# Fitting a minibinder to a bacterial ParB/sulfiredoxin domain

A surface that mixes exposed hydrophobic side chains with lysines and arginines poses a double problem: a binder has to cover the greasy groups while leaving the charges with water or a polar partner. The largely helical site studied here, on a bacterial ParB/sulfiredoxin domain-containing protein, was such a surface.

Target sequence: MISNSSIRITWIKPEIEEEQWEFSRHPAKQEYYQRHAIDWPEIVSASNQGELIPYPRSGELGTIKVSLSYHNYEDYSRYLAKAKRGYRLSYAKMENDLQRNGELTLKAPIILALADDGLLFSGYRRLCLAWNYGMVPYIWLVTLNAADRRKTTAVNAECEKEIPWESSSM

Starting minibinder, 69 residues: SLLAFLLFVYKIVSSGAPLTFELRELVEKLSDEFEAYAESHDPDDEEFQRIEKFYIKVAFLRADKYGYD

The predicted pose of the binder on its target:
Amino acid sequence: MISNSSIRITWIKPEIEEEQWEFSRHPAKQEYYQRHAIDWPEIVSASNQGELIPYPRSGELGTIKVSLSYHNYEDYSRYLAKAKRGYRLSYAKMENDLQRNGELTLKAPIILALADDGLLFSGYRRLCLAWNYGMVPYIWLVTLNAADRRKTTAVNAECEKEIPWESSSM
Amino acid sequence: SLLAFLLFVYKIVSSGAPLTFELRELVEKLSDEFEAYAESHDPDDEEFQRIEKFYIKVAFLRADKYGYD
């Protein structure tokens, strides 16, 4: 691990609409959206109430379990080796600028969370850069509203949800 | 070819085209193809080094035009 106390990364609020492409990108992310009945307007709306949270390499984020940041962890070292040789477009440029200028300003990676079920929505390359330099990056935590969502997915007659098969007795 | 793909993406990015979904897909595909190329080729080969140099130029231009990923 490389640690350089003379370098600094500043993490700022991401522009959620710049990330719309990520919403449509991966089957695994689609499974998350489908599992929780999440659409893009909801993510945009919830992002306005997000917050910057430190996200250490351990991946600890309270009780939230984050998908897509841990299942390929053994590939992380291979990714960094390739990134250092310039194989990943944005990583090579970010590293070059950080080394040349001693500092870098990055939009925080986005983690979506519905209760304890989280998703690394975007920003894996930025996390890898910070972790490779021994830093603790910040992420933009976007908390989705589980209570309102469950109420929506429980569409029924107003009196049916609790005793749907017995409503006819009344 | 990879070189033709590099030239194609370079031309689009250098023209200042909007960062559409289609362009993002092209850039990610280019990155994946270069990684596969690099894994199957000798890093000391002169042709590889020329292609690698151009790939890095495209990467830096993309970031200058559209910001970091």
């Amino acid at each position: 691990m490389i640690s350089n106390s003379s370098i600094r990364i500043t993490w700022i609020k991401p522009e959620i609409e710049e990330e719309q492409w990520e919403f449509s990108r991966h089957p695994a992310k689609q499974e998350y959206y489908q599992r929780h009945a999440i659409d893009w307007p909801e993510i945009v709306s919830a992002s306005n109430q997000g917050e910057l949270i430190p996200y250490p390499r351990s991946g600890e984020l309270g009780t939230i379990k984050v998908s897509l940041s841990y299942h390929n962890y053994e590939d992380y070292s291979r990714y960094l080796a390739k990134a250092k040789r310039g194989y990943r477009l944005s990583y090579a440029k970010m590293e070059n600028d950080l080394q040349r200028n001693g500092e870098l300003t990055l939009k925080a990676p986005i983690i979506l969370a519905l209760a304890d079920d989280g998703l690394l929505f975007s920003g894996y390359r930025r996390l890898c850069l910070a972790w490779n330099y021994g830093m603790v990056p910040y992420i933009w935590l976007v908390t989705l509203n589980a209570a309102d969502r469950r109420k929506t997915t429980a569409v029924n007659a107003e009196c049916e949800k609790e005793i749907p098969w017995e409503s006819s007795s009344m | 070819s990879l070189l033709a793909f590099l030239l194609f993406v370079y031309k689009i990015v250098s023209s200042g085209a909007p960062l559409t979904f289609e362009l993002r897909e092209l850039v990610e595909k280019l990155s994946d193809e270069f990684e596969a190329y690099a894994e199957s080729h000798d890093p000391d080969d002169e042709e590889f080094q020329r292609i690698e140099k151009f790939y890095i130029k495209v990467a830096f231009l993309r970031a200058d035009k559209y910001g970091y990923d």

All structures and changes in binding were predicted by computer, and none was measured.

In the starting model, the binder's second helix laid Phe21, Arg24 and Glu28 against target Trp21. Its third helix covered target Leu89 and Lys93, and Tyr68, in its terminal loop, reached target Met94, Leu104 and Leu106. Each candidate was made from the best design so far, and its edits were carried forward only if it ranked better.

## F60T and Y68L

The candidate combining F60T and Y68L ranked far worse than the start. Binder Phe60 had rested on target Ala92, Lys93 and Asn96, while Tyr68 had covered the patch around target Met94 and hydrogen-bonded to Asp97. With both rings removed, the binder could not be placed reliably, and neither edit could be singled out.

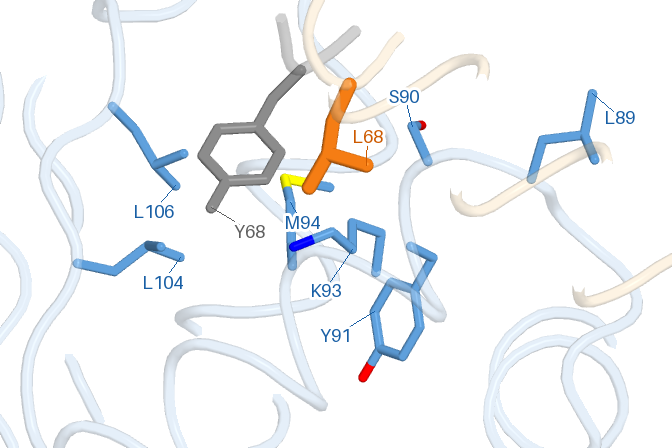
Y68L overlaid on the earlier pose, with the old side chain gray, the new one orange, and target residues including Met94, Leu104 and Leu106 blue. These views use one predicted model apiece and draw its polar contacts as dashes; some don't hold up in repeat predictions, and the text doesn't count them.

## V27L and F60I

Together, V27L and F60I were predicted to diminish binding. Binder Val27, in the second helix, had touched target Leu89, close to the stretch covered by binder Phe60. No dependable complex emerged. Both edits preserved hydrophobicity, so shape may have mattered at one or both positions.

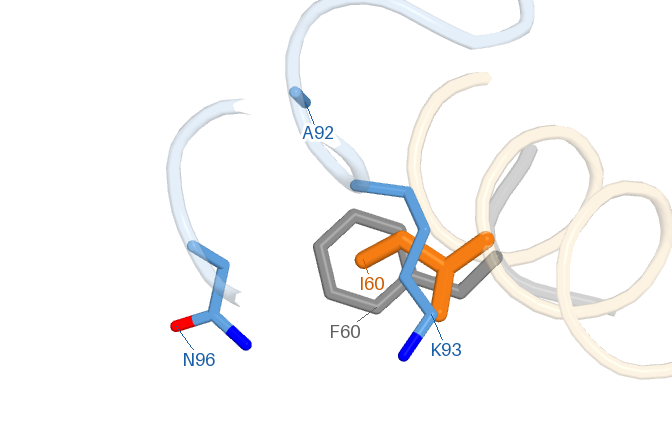
F60I beside target Ala92, Lys93 and Asn96.

## E25Q and Y68W

With E25Q and Y68W, the candidate was expected to be a weaker binder. Binder Glu25 had only grazed target Trp21, whereas Tyr68 had been closely engaged. The larger indole may have fitted poorly among target Met94, Leu104 and Leu106, but the new placement was too uncertain to tell.

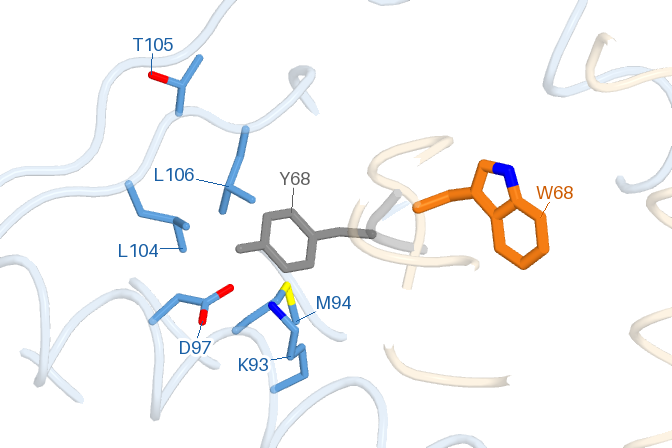
Y68W with target Met94, Asp97, Leu104 and Leu106.

## E25D and E28Q

The pair E25D and E28Q ranked better and was carried forward. Binder Glu28 had formed salt bridges with target Arg25 and Arg125; neutral Gln28 kept only the packing against Trp21. Binder Asp25 took over the pairing with target Arg25 and hydrogen-bonded to Trp21, suggesting that an acid was usefully placed there. Elsewhere, binder Glu52 gained a salt bridge to target Arg85, while binder Val27 and Asp32 lost contact with target Leu89 and Arg88, respectively.

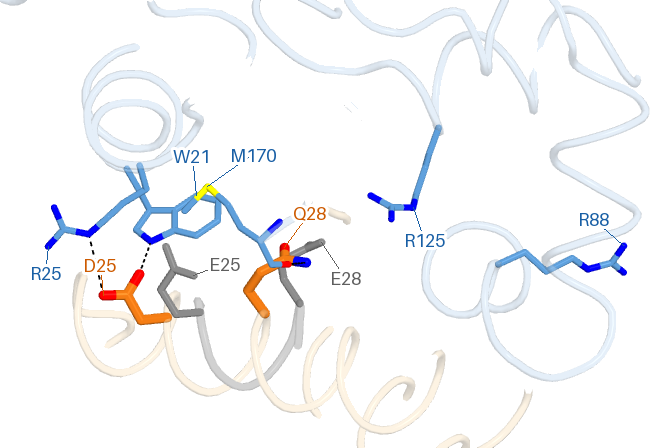
E25D and E28Q with target Trp21, Arg25, Arg88 and Arg125.

## P43E and I56L

Introducing P43E and I56L left the ranking essentially unchanged. Glu43, in a binder loop, formed a salt bridge with target Arg85, but binder Leu56 lost the isoleucine's packing on target Leu89 and merely brushed Ala92. The gain and loss may have cancelled, and neither edit was kept.

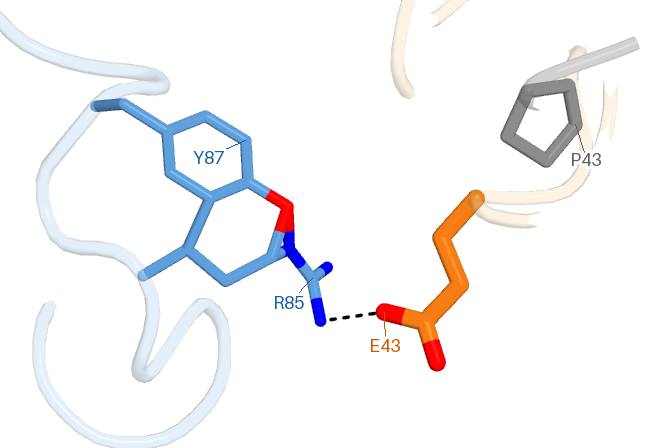
P43E near target Arg85 and Tyr87.

## F21K and R24E

F21K with R24E was predicted to diminish binding sharply. Both original binder residues had leaned on target Trp21, and Arg24 had also hydrogen-bonded to the backbone of target Glu18. Glutamate cannot normally donate such a bond, and lysine lacks an aromatic face. Either loss might explain why no convincing complex was found.

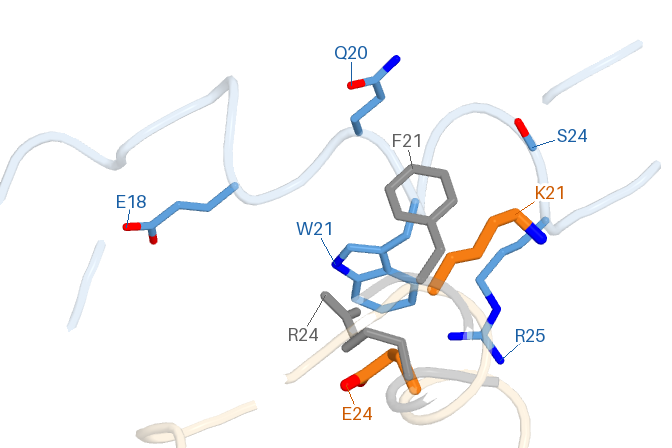
F21K and R24E with target Glu18, Gln20 and Trp21.

## F21K and Q28F

The candidate carrying F21K and Q28F ranked worse. Binder Lys21 made no lasting contact, and although Phe28 lay against target Trp21, the binder shifted and its Asp25 lost its bonds to target Trp21 and Arg25. A ring at position 28 apparently could not replace the one at 21.

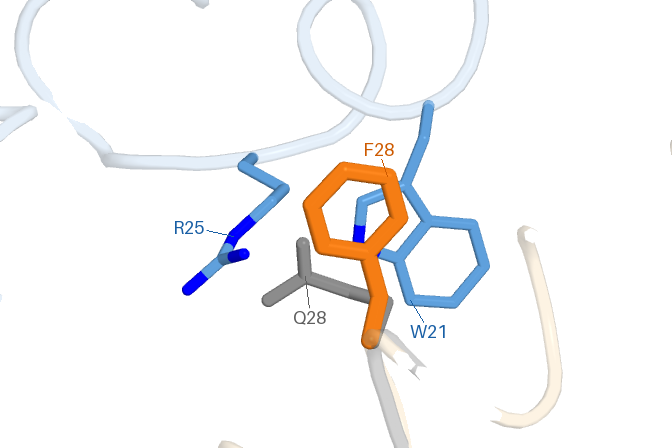
Q28F near target Trp21 and Arg25, with the old binder overlaid on the new pose.

## D25I and A59I

D25I and A59I were predicted to boost binding greatly, and both entered the best design so far. Binder Ile25 exchanged the aspartate's polar bonds for packing on target Trp21, while Ile59 offered target Leu89 a larger side chain than alanine had. The binder shifted, and its Glu35 replaced Glu52 as the partner of target Arg85. Fuller covering of exposed hydrophobic groups was a plausible cause, though each edit's share was unknown.

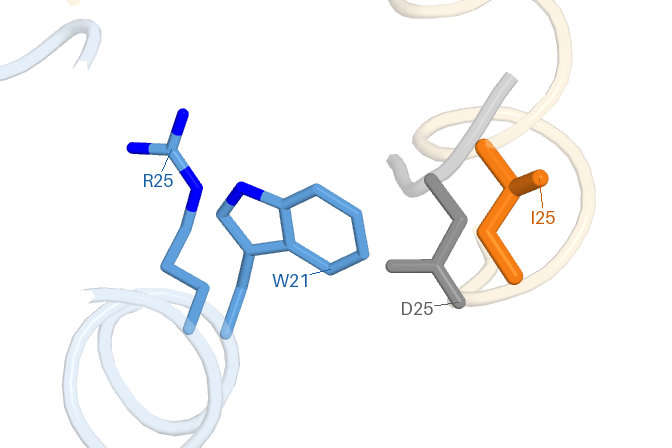
D25I beside target Trp21 and Arg25.

## S31I and I56T

Adding S31I and I56T gave what was expected to be a stronger binder, and both were kept. Binder Ser31 had lacked a stable contact, but Ile31 settled against target Lys84, Gly86 and Tyr87. The smaller Thr56 still reached target Leu89. New hydrogen bonds joined binder Gln28 to target Tyr87 and binder Tyr55 to the backbone of target Gly86, suggesting a closer fit along this stretch.

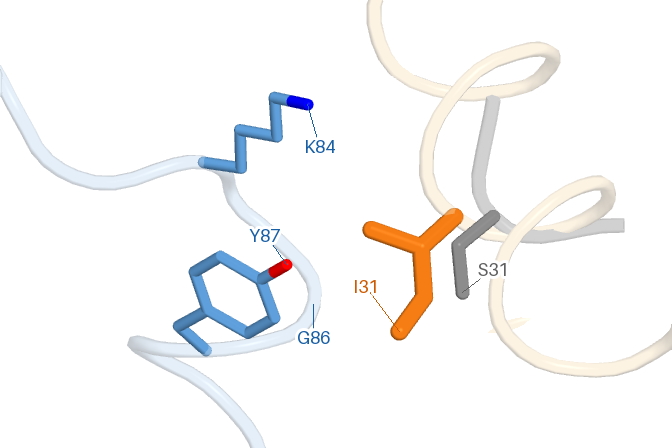
S31I with target Lys84, Gly86 and Tyr87.

## Q28F and T56F

Q28F combined with T56F ranked far worse. Phenylalanine could not reproduce the hydrogen bond from binder Gln28 to target Tyr87, and a ring at binder position 56 might have crowded target Leu89. Without a trustworthy model of the complex, both explanations remained tentative.

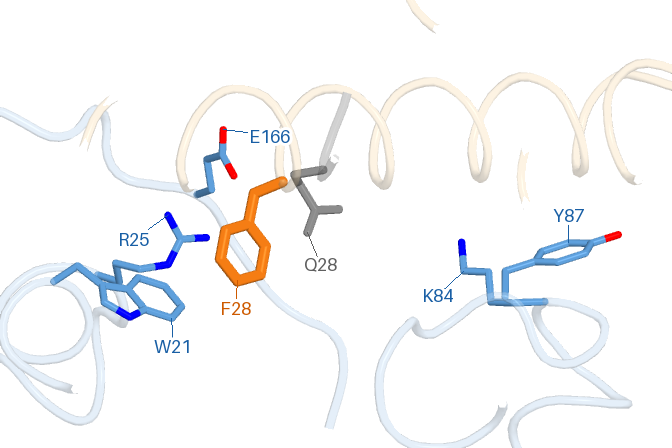
Q28F with target Trp21, Arg25, Lys84 and Tyr87.

## F21D and I59F

A weaker binder was expected from F21D and I59F. Binder Asp21 still touched target Trp21, but presented a charge in place of a ring. Binder Phe59 spread across target Gly86, Leu89 and Ser90, while binder Ile31 and Tyr55 lost their contacts with that glycine. The extra bulk may have disturbed its neighbours' fit.

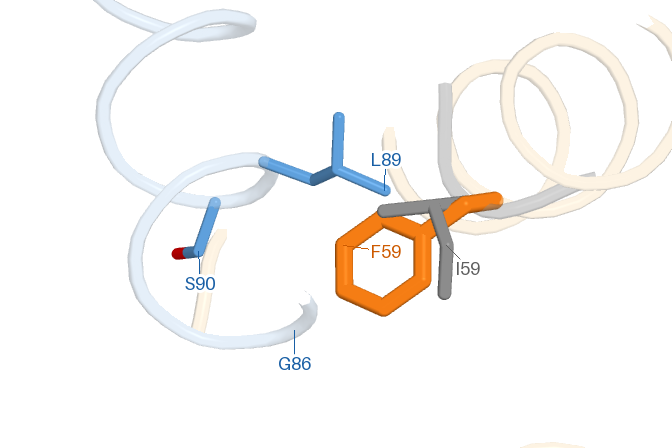
I59F beside target Gly86, Leu89 and Ser90.

## R24E and T56D

R24E and T56D were predicted to diminish binding severely. Neither new acid held a contact, whereas binder Arg24 had engaged target Glu18 and Trp21, and binder Thr56 had met target Leu89. The binder moved, and its Asp69 lost a backbone hydrogen bond to target Arg126. Although the site was rich in basic residues, these two positions seemed poorly suited to acids.

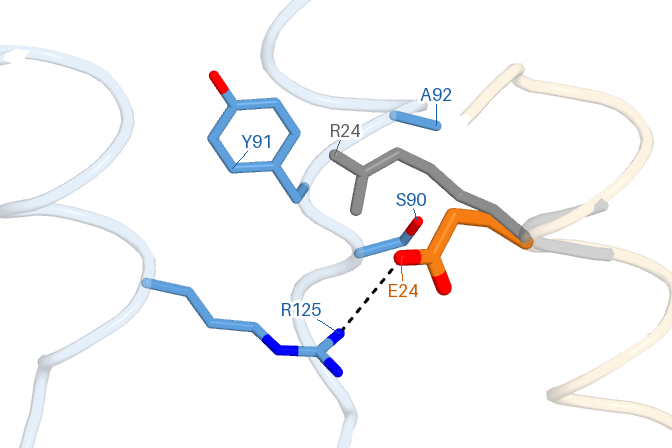
R24E with target Ser90, Tyr91, Ala92 and Arg125, the old binder overlaid on the new pose.

## I25F and Y68F

The candidate with I25F and Y68F ranked about level with the best design so far and was not kept. Binder Phe25 maintained packing on target Trp21. Binder Phe68 lost the hydrogen bond to target Asp97 but lay against Lys93, Met94 and Leu106. The ring at 68 therefore seemed more important than its hydroxyl, unless the other edit masked a loss.

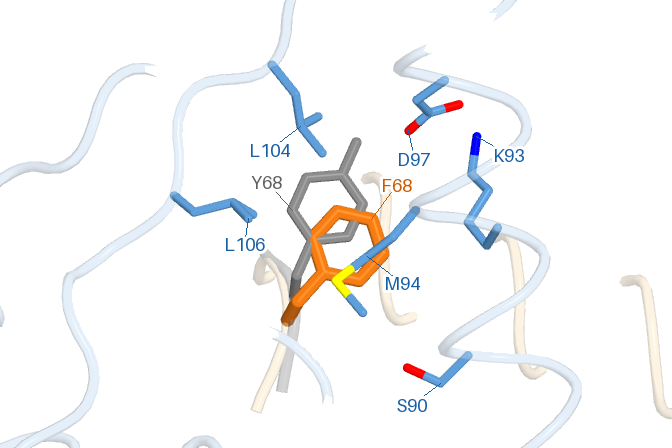
Y68F with target Lys93, Met94, Asp97 and Leu106.

## F21S and T56I

Pairing F21S with T56I gave a candidate that ranked worse. Binder Ser21 scarcely reached target Trp21, whereas the restored Ile56 stayed on target Leu89. Loss of the ring was the likelier cause, consistent with the other replacements of binder Phe21.

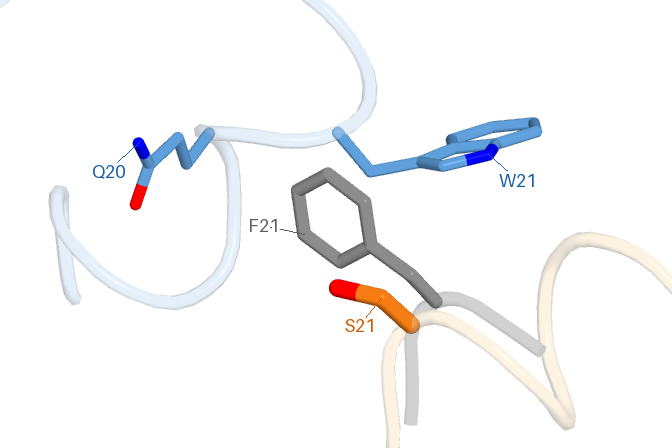
F21S beside target Gln20 and Trp21.

## I59V and D69P

Binding was predicted to diminish with I59V and D69P. Binder Val59 still met target Leu89, and the terminal Pro69 kept the backbone hydrogen bond to target Arg126 while adding contact with Ser90. These contacts did not explain the decline, although a smaller side chain or a lost negative charge might have contributed.

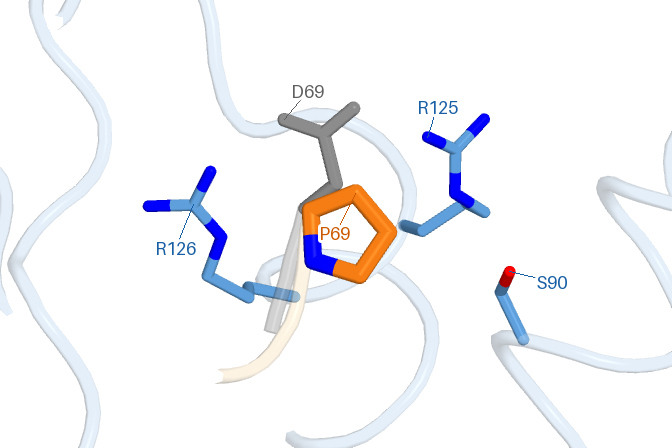
D69P near target Ser90, Arg125 and Arg126.

## E35N and Y55I

E35N and Y55I made little difference to the ranking and were not retained. Binder Asn35 hydrogen-bonded to the target backbone at Gly86 instead of Arg85. Binder Ile55 lost the tyrosine's bond to that glycine and only skimmed target Leu89. New contacts, including a hydrogen bond from binder Asp32 to target Tyr87, may have compensated.

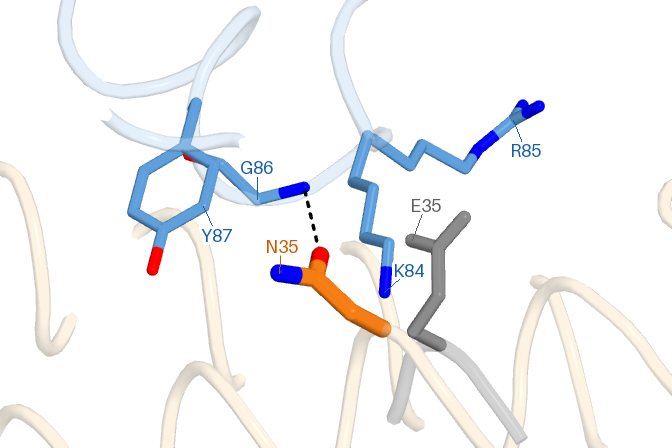
E35N with target Lys84, Arg85, Gly86 and Tyr87.

## I59H and D64E

The candidate bearing I59H and D64E was expected to bind more weakly. Binder Glu64 preserved the salt bridge to target Lys93. Binder His59 set a polar ring against target Gly86 and Leu89, and binder Tyr55 lost its hydrogen bond to the target backbone. That bond had also vanished with Phe59, hinting that rings fitted poorly here.

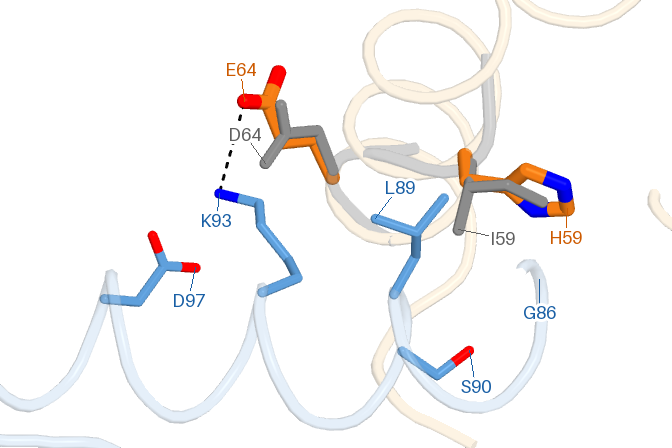
I59H and D64E with target Gly86, Leu89, Lys93 and Asp97.

## E39F and F60W

With E39F and F60W, the design ranked far worse. Binder position 39 had no persistent contact before or after. Binder Trp60 lay on target Ala92, Lys93 and Asn96 but gave up the phenylalanine's contact with Leu89. The binder shifted, taking its Ile31 off target Lys84 and Gly86, perhaps to accommodate the larger ring.

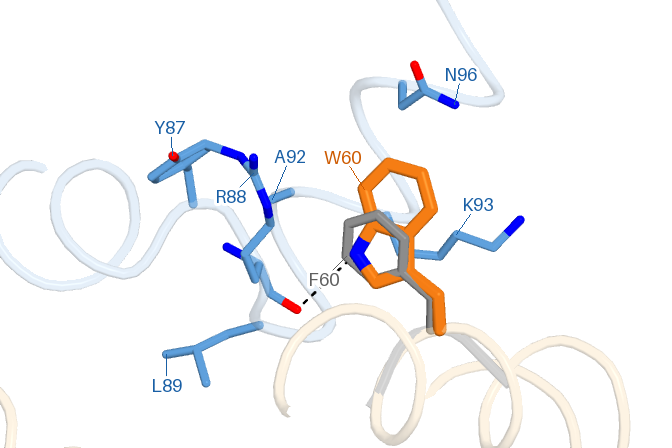
F60W with target Leu89, Ala92, Lys93 and Asn96.

## F34Y and Y68N

A much weaker binder was expected from F34Y and Y68N. Binder Phe34 had rested on target Arg85, and tyrosine retained its ring. Asparagine at binder position 68, however, offered little to cover target Met94, Leu104 and Leu106. That seemed the greater loss, though no reliable complex was available to confirm it.

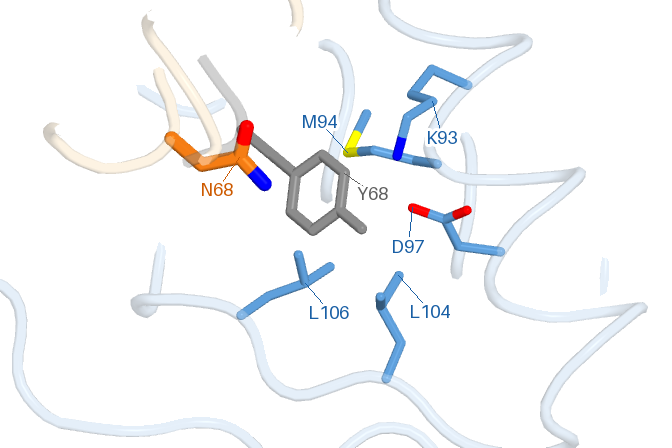
Y68N with target Met94, Asp97, Leu104 and Leu106.

## What this target wants from a binder

The best design overall was the candidate that added S31I and I56T. It ranked far better than the start, had a confidently predicted interface, and carried the net edits E25I, E28Q, S31I, I56T and A59I.

Final sequence: SLLAFLLFVYKIVSSGAPLTFELRILVQKLIDEFEAYAESHDPDDEEFQRIEKFYTKVIFLRADKYGYD

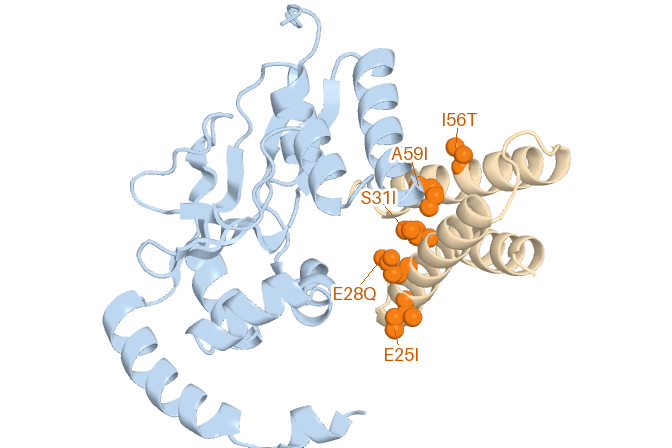
The final complex, with the target pale blue, the binder pale orange and side chains that differ from the start as orange spheres.

The predictions favored close-fitting nonpolar cover supported by hydrogen bonds, although paired edits left each position's preference an inference. Around target Trp21, they favored binder Phe21, Arg24 and a hydrophobic residue at 25. Along target Lys84 to Tyr87, they favored binder Ile31 and a hydrogen-bonding Gln28, with some freedom at 35 and 55. Target Leu89 and Lys93 were best served by binder Ile59 and Phe60, with a modest, uncharged side chain at 56. The patch around target Met94 suited tyrosine or phenylalanine at binder position 68.

In the binder, the predictions disfavored removing the rings at 21, 60 or 68, enlarging the last two to tryptophan, placing rings at 28, 56 or 59, and introducing acids at 21, 24 or 56.